Scientist: The target is bacterial 5-hydroxyisourate hydrolase: MSLSTHVLDSARGRPAAGVPVRLESRKQDGWVPVAEATTDDDGRVREFVTDGPPEGVHRLVFDTETYFAGTRAFYPEVVVTFQITDAAEHHHVPLLLSPFAYSTYRGS

The starting nanobody, numbered sequentially along its chain, is: EVQLLESGGGLVQPGGSLRLSCAASGFKDNRYGSSWVRQAPGKGPEWVSGIGPFRGTPYYADSVKGRFTISRDNSKNTLYLQMNSLRAEDTAVYYCARSRVITIDGSGPFEYRGQGTLVTVSS

Predicted structure:
């Protein structure tokens, strides 16, 4: 089982390479850092941790300000919180990103 | 072709210090996290320290916290490990490694690894 993401630059119709992303897990009332990465040339982080994160609540934090440096954009970061209820499954949490909009979904 | 070349290893007495370097070349960009991993004789690899791909946040194994400092000079494309208060159990071959992903506990994948440099801590 694993956790991955894919960032597509929706305005350009191309992968968003070089997006800093961090994974955090919720513990009690706070967030504990787990991993950090930068998307590859295909806009992907293929695996954040070996064997994926355990059951529980996690978030991906995308540093979209860094990605859009020098371009007018509305979101300095995008935070996607999600729940893993079956740690044996693969989880894919992609981001469709443009300067003034984003969307996400549970992919495969 | 990508290369990671470690240097700075050697023989040092307990309590001494060494500074390891890792020169990187051939990488497409600087969007990699970097790590030091060591392997003692007859043992499996042990993650020592990592530094994030963008912000440069350092992470350390508990066994080296307070004694080792990881750093990076992007202008020289070089990773460093300052090792102080060395102990016999720090004897190992030290490898630098790179990956797009760095975990805070060293559990993540390593995409590239150098050939290593030997550190021997002995009286």
């Amino acid at each position: 089982m694993s956790l991955s993401t894919h960032v597509l630059d929706s305005a350009r119709g191309r992968p968003a390479a070089g997006v800093p992303v961090r994974l955090e897990s919720r513990k009690q009332d706070g967030w504990v850092p787990v991993a950090e990465a930068t998307t590859d040339d295909d806009g992907r982080v293929r695996e954040f941790v070996t064997d994926g994160p355990p059951e529980g609540v996690h978030r991906l934090v995308f540093d979209t300000e860094t990605y859009f440096a020098g371009t007018r954009a509305f979101y300095p970061e995008v935070v996607v919180t999600f729940q893993i209820t079956d740690a044996a499954e693969h989880h894919h949490v992609p981001l469709l990103l443009s300067p003034f909009a984003y969307s996400t979904y549970r992919g495969s | 072709e990508v290369q990671l070349l470690e240097s700075g290893g050697g023989l040092v007495q307990p309590g001494g210090s060494l500074r390891l370097s890792c020169a990187a070349s051939g990488f497409k960009d600087n969007r990699y996290g970097s790590s030091w991993v060591r392997q003692a004789p007859g043992k499996g690899p042990e993650w020592v320290s990592g530094i994030g791909p963008f912000r440069g946040t350092p992470y350390y194994a508990d066994s080296v916290k307070g004694r080792f400092t990881i750093s990076r000079d992007n202008s020289k494309n070089t990773l460093y490990l300052q090792m102080n208060s060395l102990r016999a159990e720090d004897t190992a071959v030290y490898y630098c490694a790179r990956s797009r992903v760095i975990t805070i506990d060293g559990s993540g994948p390593f995409e590239y690894r150098g050939q290593g440099t030997l550190v021997t801590v002995s009286s």

Colleague: All structures and effects here are predictions, with no binding measurements behind them.

Scientist: What does P109→I do in the binder's CDR3?

Colleague: It is predicted to leave binding about the same. Proline only grazes target T50, and isoleucine finds no lasting partner. Binder T103 also comes away from target V49. The starting design remains the parent, the design on which edits are made.

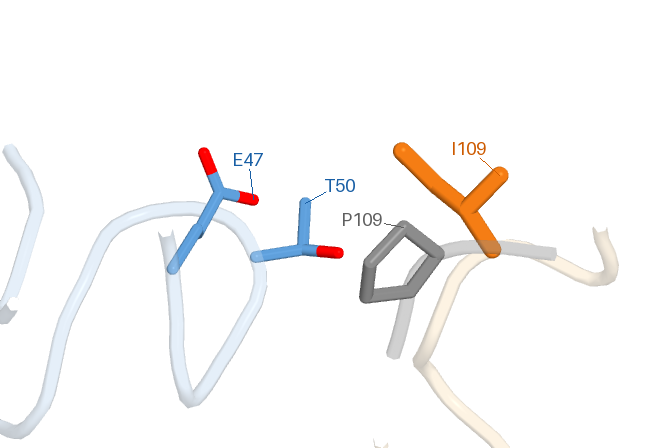
P109→I near target E47 and T50, with the old side chain gray, the new one orange and target residues blue. Throughout, dashed lines are the polar contacts of just the one model drawn; the description keeps to bonds found in a majority of the models.

Scientist: And R100→K, in the same loop?

Colleague: That is expected to reduce affinity. R100 rests against target D40 and shares a backbone hydrogen bond with target T38. Lysine keeps the charge but only brushes these residues, and contacts with target V49 and T50 disappear, suggesting that the loop sits less snugly.

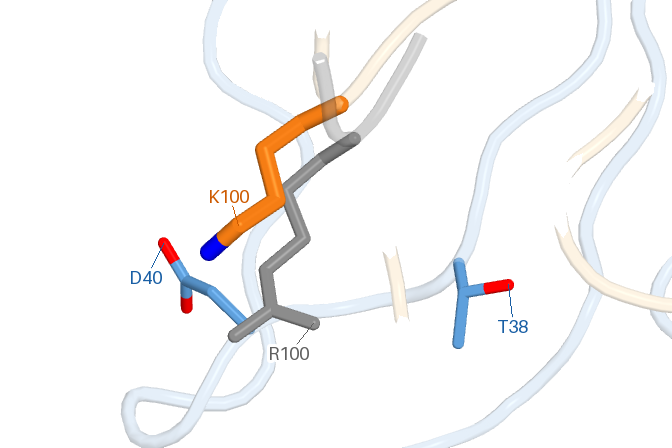
R100→K beside target T38 and D40.

Scientist: What about D29→E in CDR1?

Colleague: Predicted affinity hardly moves. D29 lies near target D41, another negative charge, while glutamate has no steady contact. Easing that repulsion appears to be worth little.

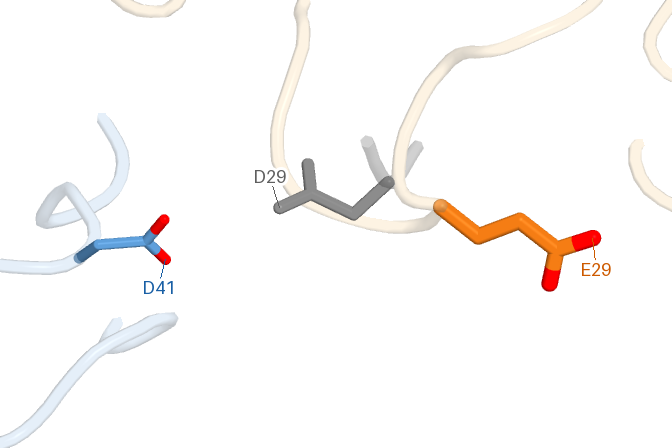
D29→E with target D41.

Scientist: How does G52→H in CDR2 fare?

Colleague: The variant is predicted to bind far more weakly. Glycine sits just within reach of target E36. With histidine, no reliable bound arrangement emerges, so I can only infer that the ring lacks room.

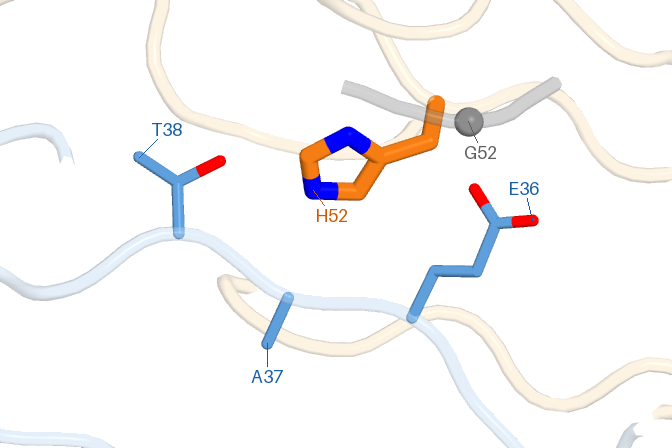
G52→H near target E36, A37 and T38.

Scientist: Back in CDR3, what comes of S107→D?

Colleague: No real change in affinity is expected. A backbone hydrogen bond between S107 and target T50 gives way to glancing contact with target V49 and T50, so that bond seems dispensable.

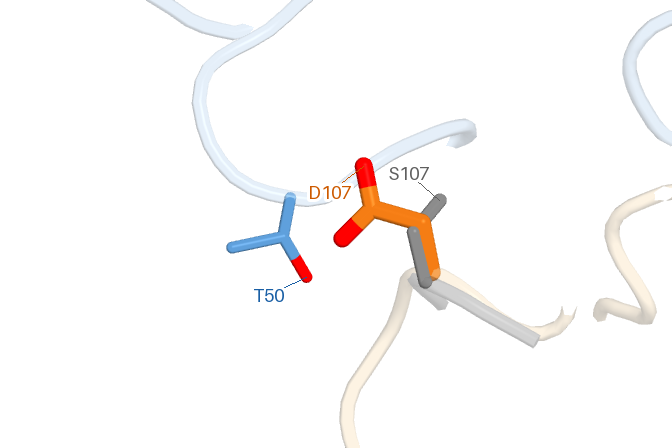
S107→D beside target T50.

Scientist: Suppose CDR2 and CDR3 change together, with Y59→N/V101→Y/I102→E?

Colleague: The combination is predicted to diminish binding sharply. In the parent, Y59 packs against and hydrogen-bonds to target E36, V101 nestles against target A37 and F48, and I102 pairs its backbone with target E36. The variant cannot be placed with confidence. Lost aromatic packing, crowding at 101 or a new acid near target E36 could each contribute, but this round cannot separate them.

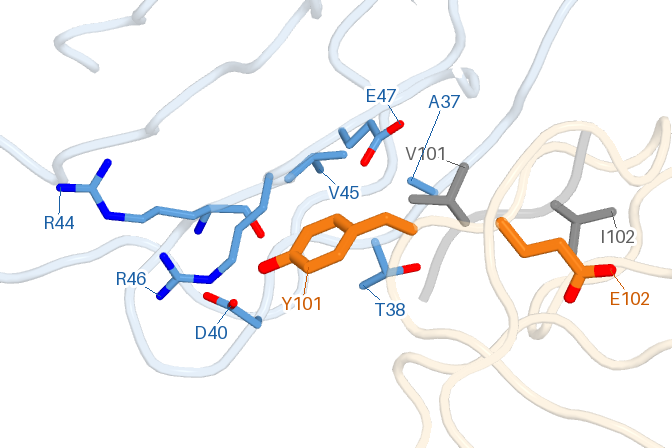
V101→Y/I102→E laid onto the parent's pose, with target residues including A37, T38, D40 and V45.

Scientist: What happens with R31→K in CDR1?

Colleague: It is predicted to bind about as tightly as the parent. Arginine leans on target G18 and T38. Lysine gives up the first, keeps the second and adds a backbone hydrogen bond there, apparently an even trade.

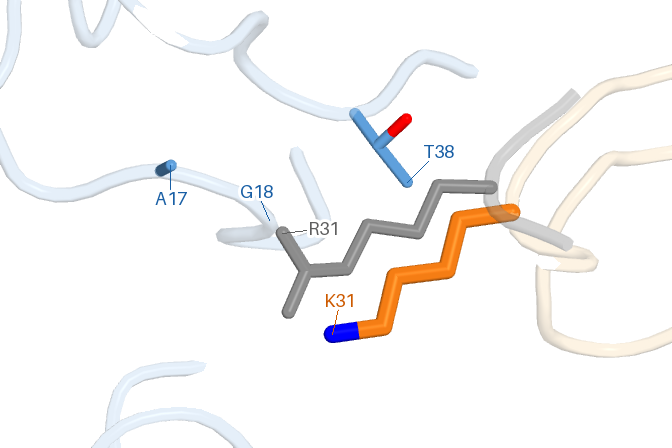
R31→K near target A17, G18 and T38.

Scientist: And G52→E in CDR2?

Colleague: This is expected to reduce affinity greatly. Where glycine lightly touches target E36, glutamate leaves no credible pose. Charge repulsion is possible, but histidine's similar result points toward a shortage of space.

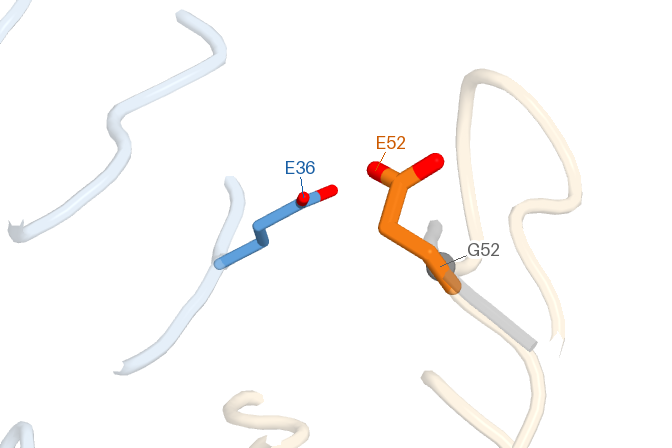
G52→E with target E36.

Scientist: What does I104→Y do in CDR3?

Colleague: Predicted binding stays level. Tyrosine preserves the packing against target P33 and V34 and the backbone bond to V34, then reaches target A35 and E36, hydrogen-bonding to the latter. Meanwhile binder T103 and S107 lose their hold on target V49 and T50, which may cancel the gain.

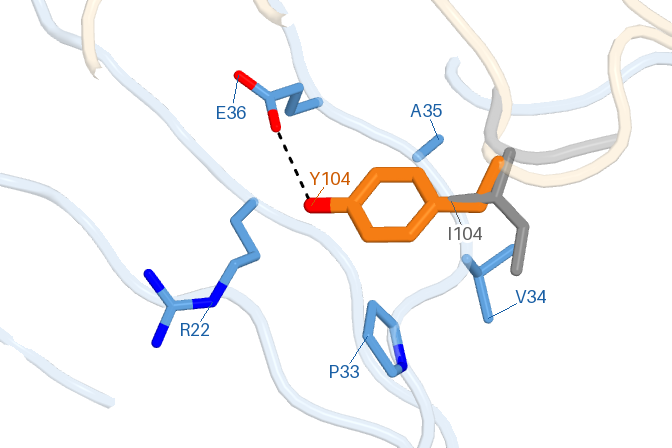
I104→Y among target R22, P33, V34, A35 and E36.

Scientist: How about R100→M?

Colleague: Affinity is expected to be much the same. Methionine retains the backbone bond to target T38 and the packing on target D40. In CDR2, F54 gains contact with target T38 while P53 leaves target E36 and A37. Set beside lysine, this suggests that backbone pairing matters more at 100 than positive charge.

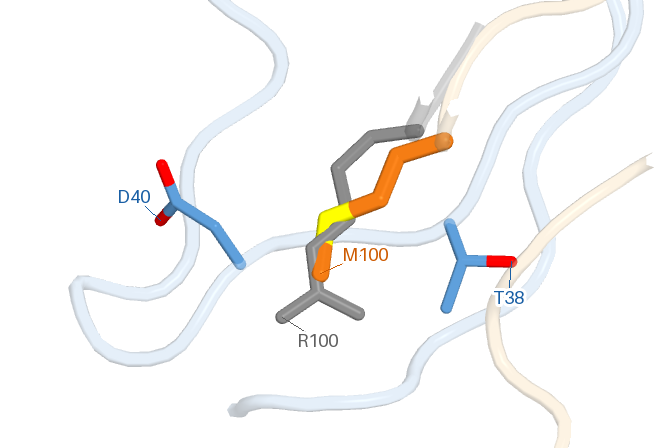
R100→M beside target T38 and D40.

Scientist: What follows from R31→S/R55→K/S107→Y, across all three loops?

Colleague: That variant is predicted to bind more weakly. S31 loses target G18 but keeps target T38, adding a backbone bond. K55 trades arginine's closeness to the like-charged target R22 for slight contact with target D63, and Y107 loses the bond to target T50. These mixed changes don't clearly explain the decline or single out an edit.

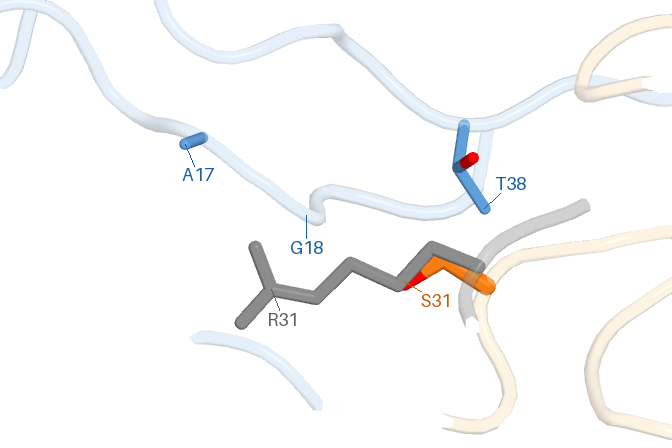
R31→S near target A17, G18 and T38.

Scientist: And a positive charge in CDR2, G52→K?

Colleague: Lysine is predicted to diminish binding severely. It might complement target E36, which glycine grazes, yet no dependable complex emerges. Histidine, glutamate and lysine all behave alike, so the position probably needs glycine's small size or backbone freedom.

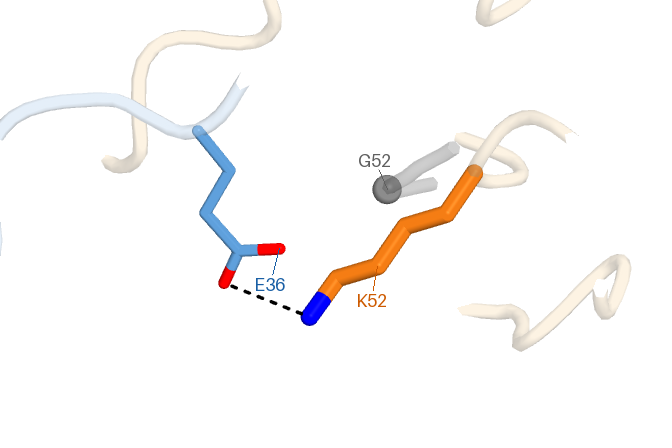
G52→K with target E36.

Scientist: What about I102→M/I104→P/S107→A in CDR3?

Colleague: Together they are expected to reduce affinity. M102 keeps the backbone bond to target E36, but P104 merely skims target P33 and V34, and contacts with target V49 and T50 vanish. Proline has no amide hydrogen to donate, and the backbone bond to target V34 is gone. That is a plausible cause, though not an isolated one.

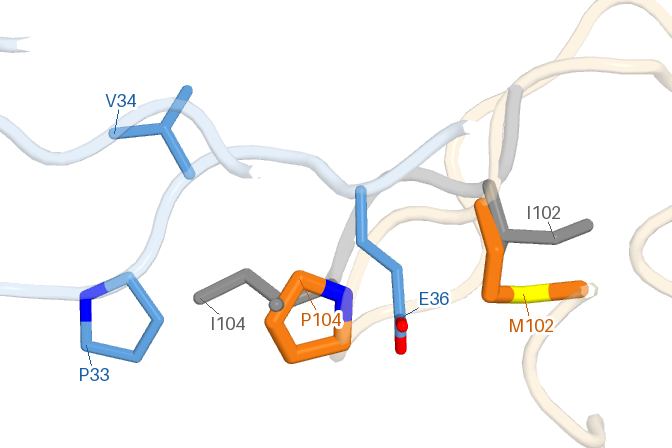
I102→M/I104→P along target P33, V34 and E36.

Scientist: How does G106→D fare in that loop?

Colleague: It is predicted to boost binding, and this variant becomes the parent. Glycine has no steady partner, and aspartate only brushes target T50. Elsewhere, binder T103 gains packing on target A35 and a hydrogen bond to the backbone of target F48, and binder Y59 meets target P33. Contacts with target G18 and the bond to target T50 go, as does binder D29's closeness to target D41. The benefit may be indirect, through a less flexible loop.

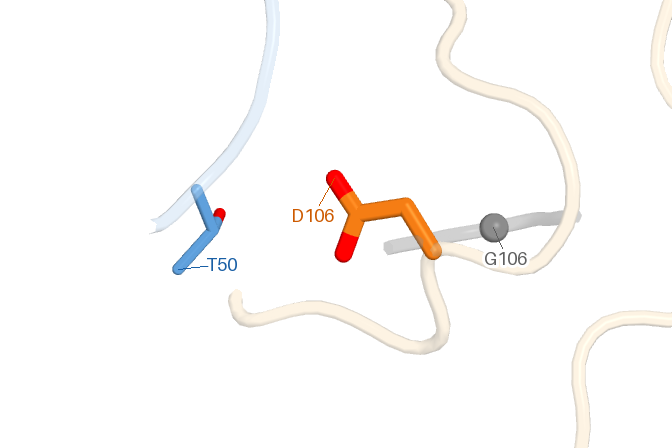
G106→D near target T50.

Scientist: With D106 in place, what does I102→M do alone?

Colleague: This design is predicted to bind far more tightly and takes over as parent. Methionine keeps the backbone bond to target E36 and now packs against it too. Binder F54 leaves target T66 for V21 and R22 and gains a backbone bond to target E36, although binder T103 loses some packing. An unbranched, flexible side chain may let both loops settle against the target's strands. The earlier decline with M102 thus probably reflects its companion edits, though the parent differs.

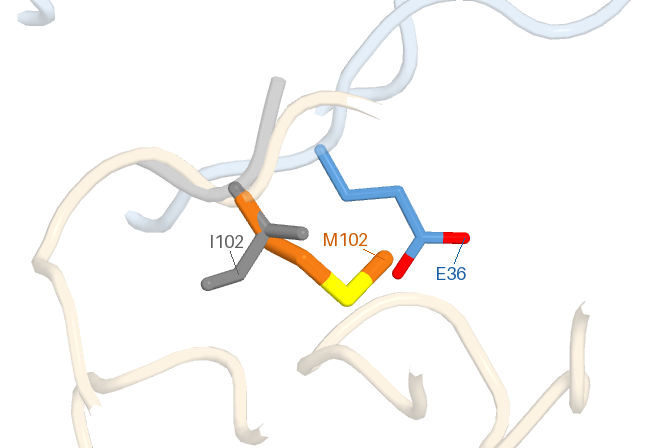
I102→M beside target E36.

Scientist: And P53→N/T103→I/D105→G, spanning CDR2 and CDR3?

Colleague: The set is expected to enhance affinity and is carried forward. P53 lies against target E36, A37 and T38, whereas asparagine packs on target P20, hydrogen-bonds to target T38 and makes a backbone bond with target E36. I103 turns threonine's light touch on target V49 into hydrophobic packing. Neither residue at 105 has a steady contact. Since the edits arrive together, none can take the credit alone.

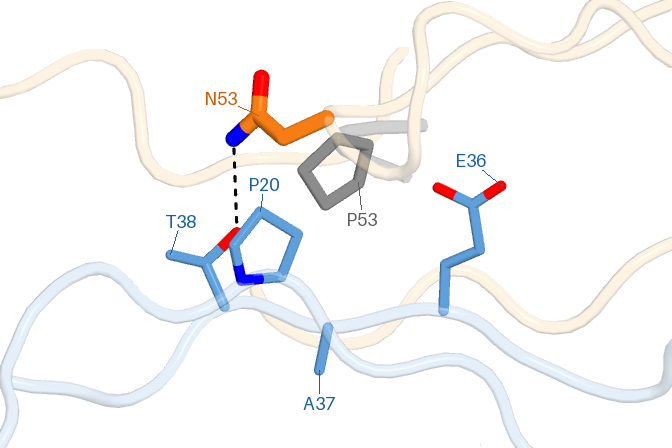
P53→N among target P20, E36, A37 and T38.

Scientist: Which design comes out best overall?

Colleague: The one carrying P53→N/I102→M/T103→I/D105→G/G106→D, which is predicted to bind far more tightly than the start, with a confidently modelled interface: EVQLLESGGGLVQPGGSLRLSCAASGFKDNRYGSSWVRQAPGKGPEWVSGIGNFRGTPYYADSVKGRFTISRDNSKNTLYLQMNSLRAEDTAVYYCARSRVMIIGDSGPFEYRGQGTLVTVSS

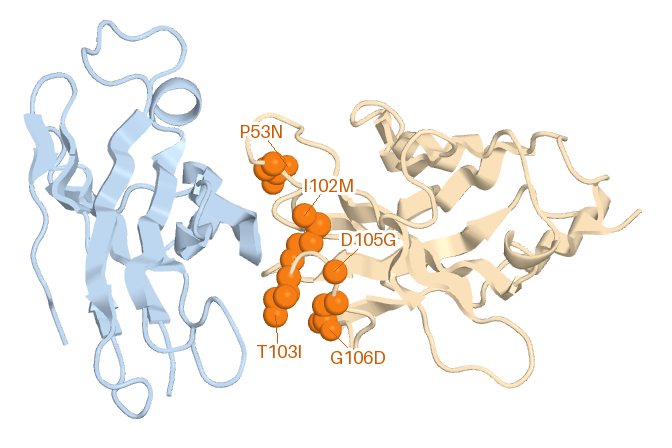
The final complex, with the target pale blue, the binder pale orange and side chains that differ from the start as orange spheres.

Scientist: So what does this target want from a binder?

Colleague: The predictions favor a CDR3 that pairs with the target's strand, backbone to backbone, from binder M102 to target E36 and binder I104 to target V34. Hydrophobic side chains support that pairing: V101 on target A37 and F48, flexible M102 on target E36, I103 on target V49, and isoleucine or tyrosine at 104 on target P33 and V34. Aspartate is preferred to glycine at 106.

In CDR2, they favor glycine at 52, with polar N53 and aromatic F54 and Y59 gathered around target E36, and F54 also covering target P20, V21, R22, V61 and D63. In the final model, binder R31 and R55 form salt bridges with target D41 and E77, respectively.

They argue against bulky residues at 52, lysine at 100 and probably proline at 104. Extra contacts or relief of a like-charge pair do not by themselves ensure tighter predicted binding.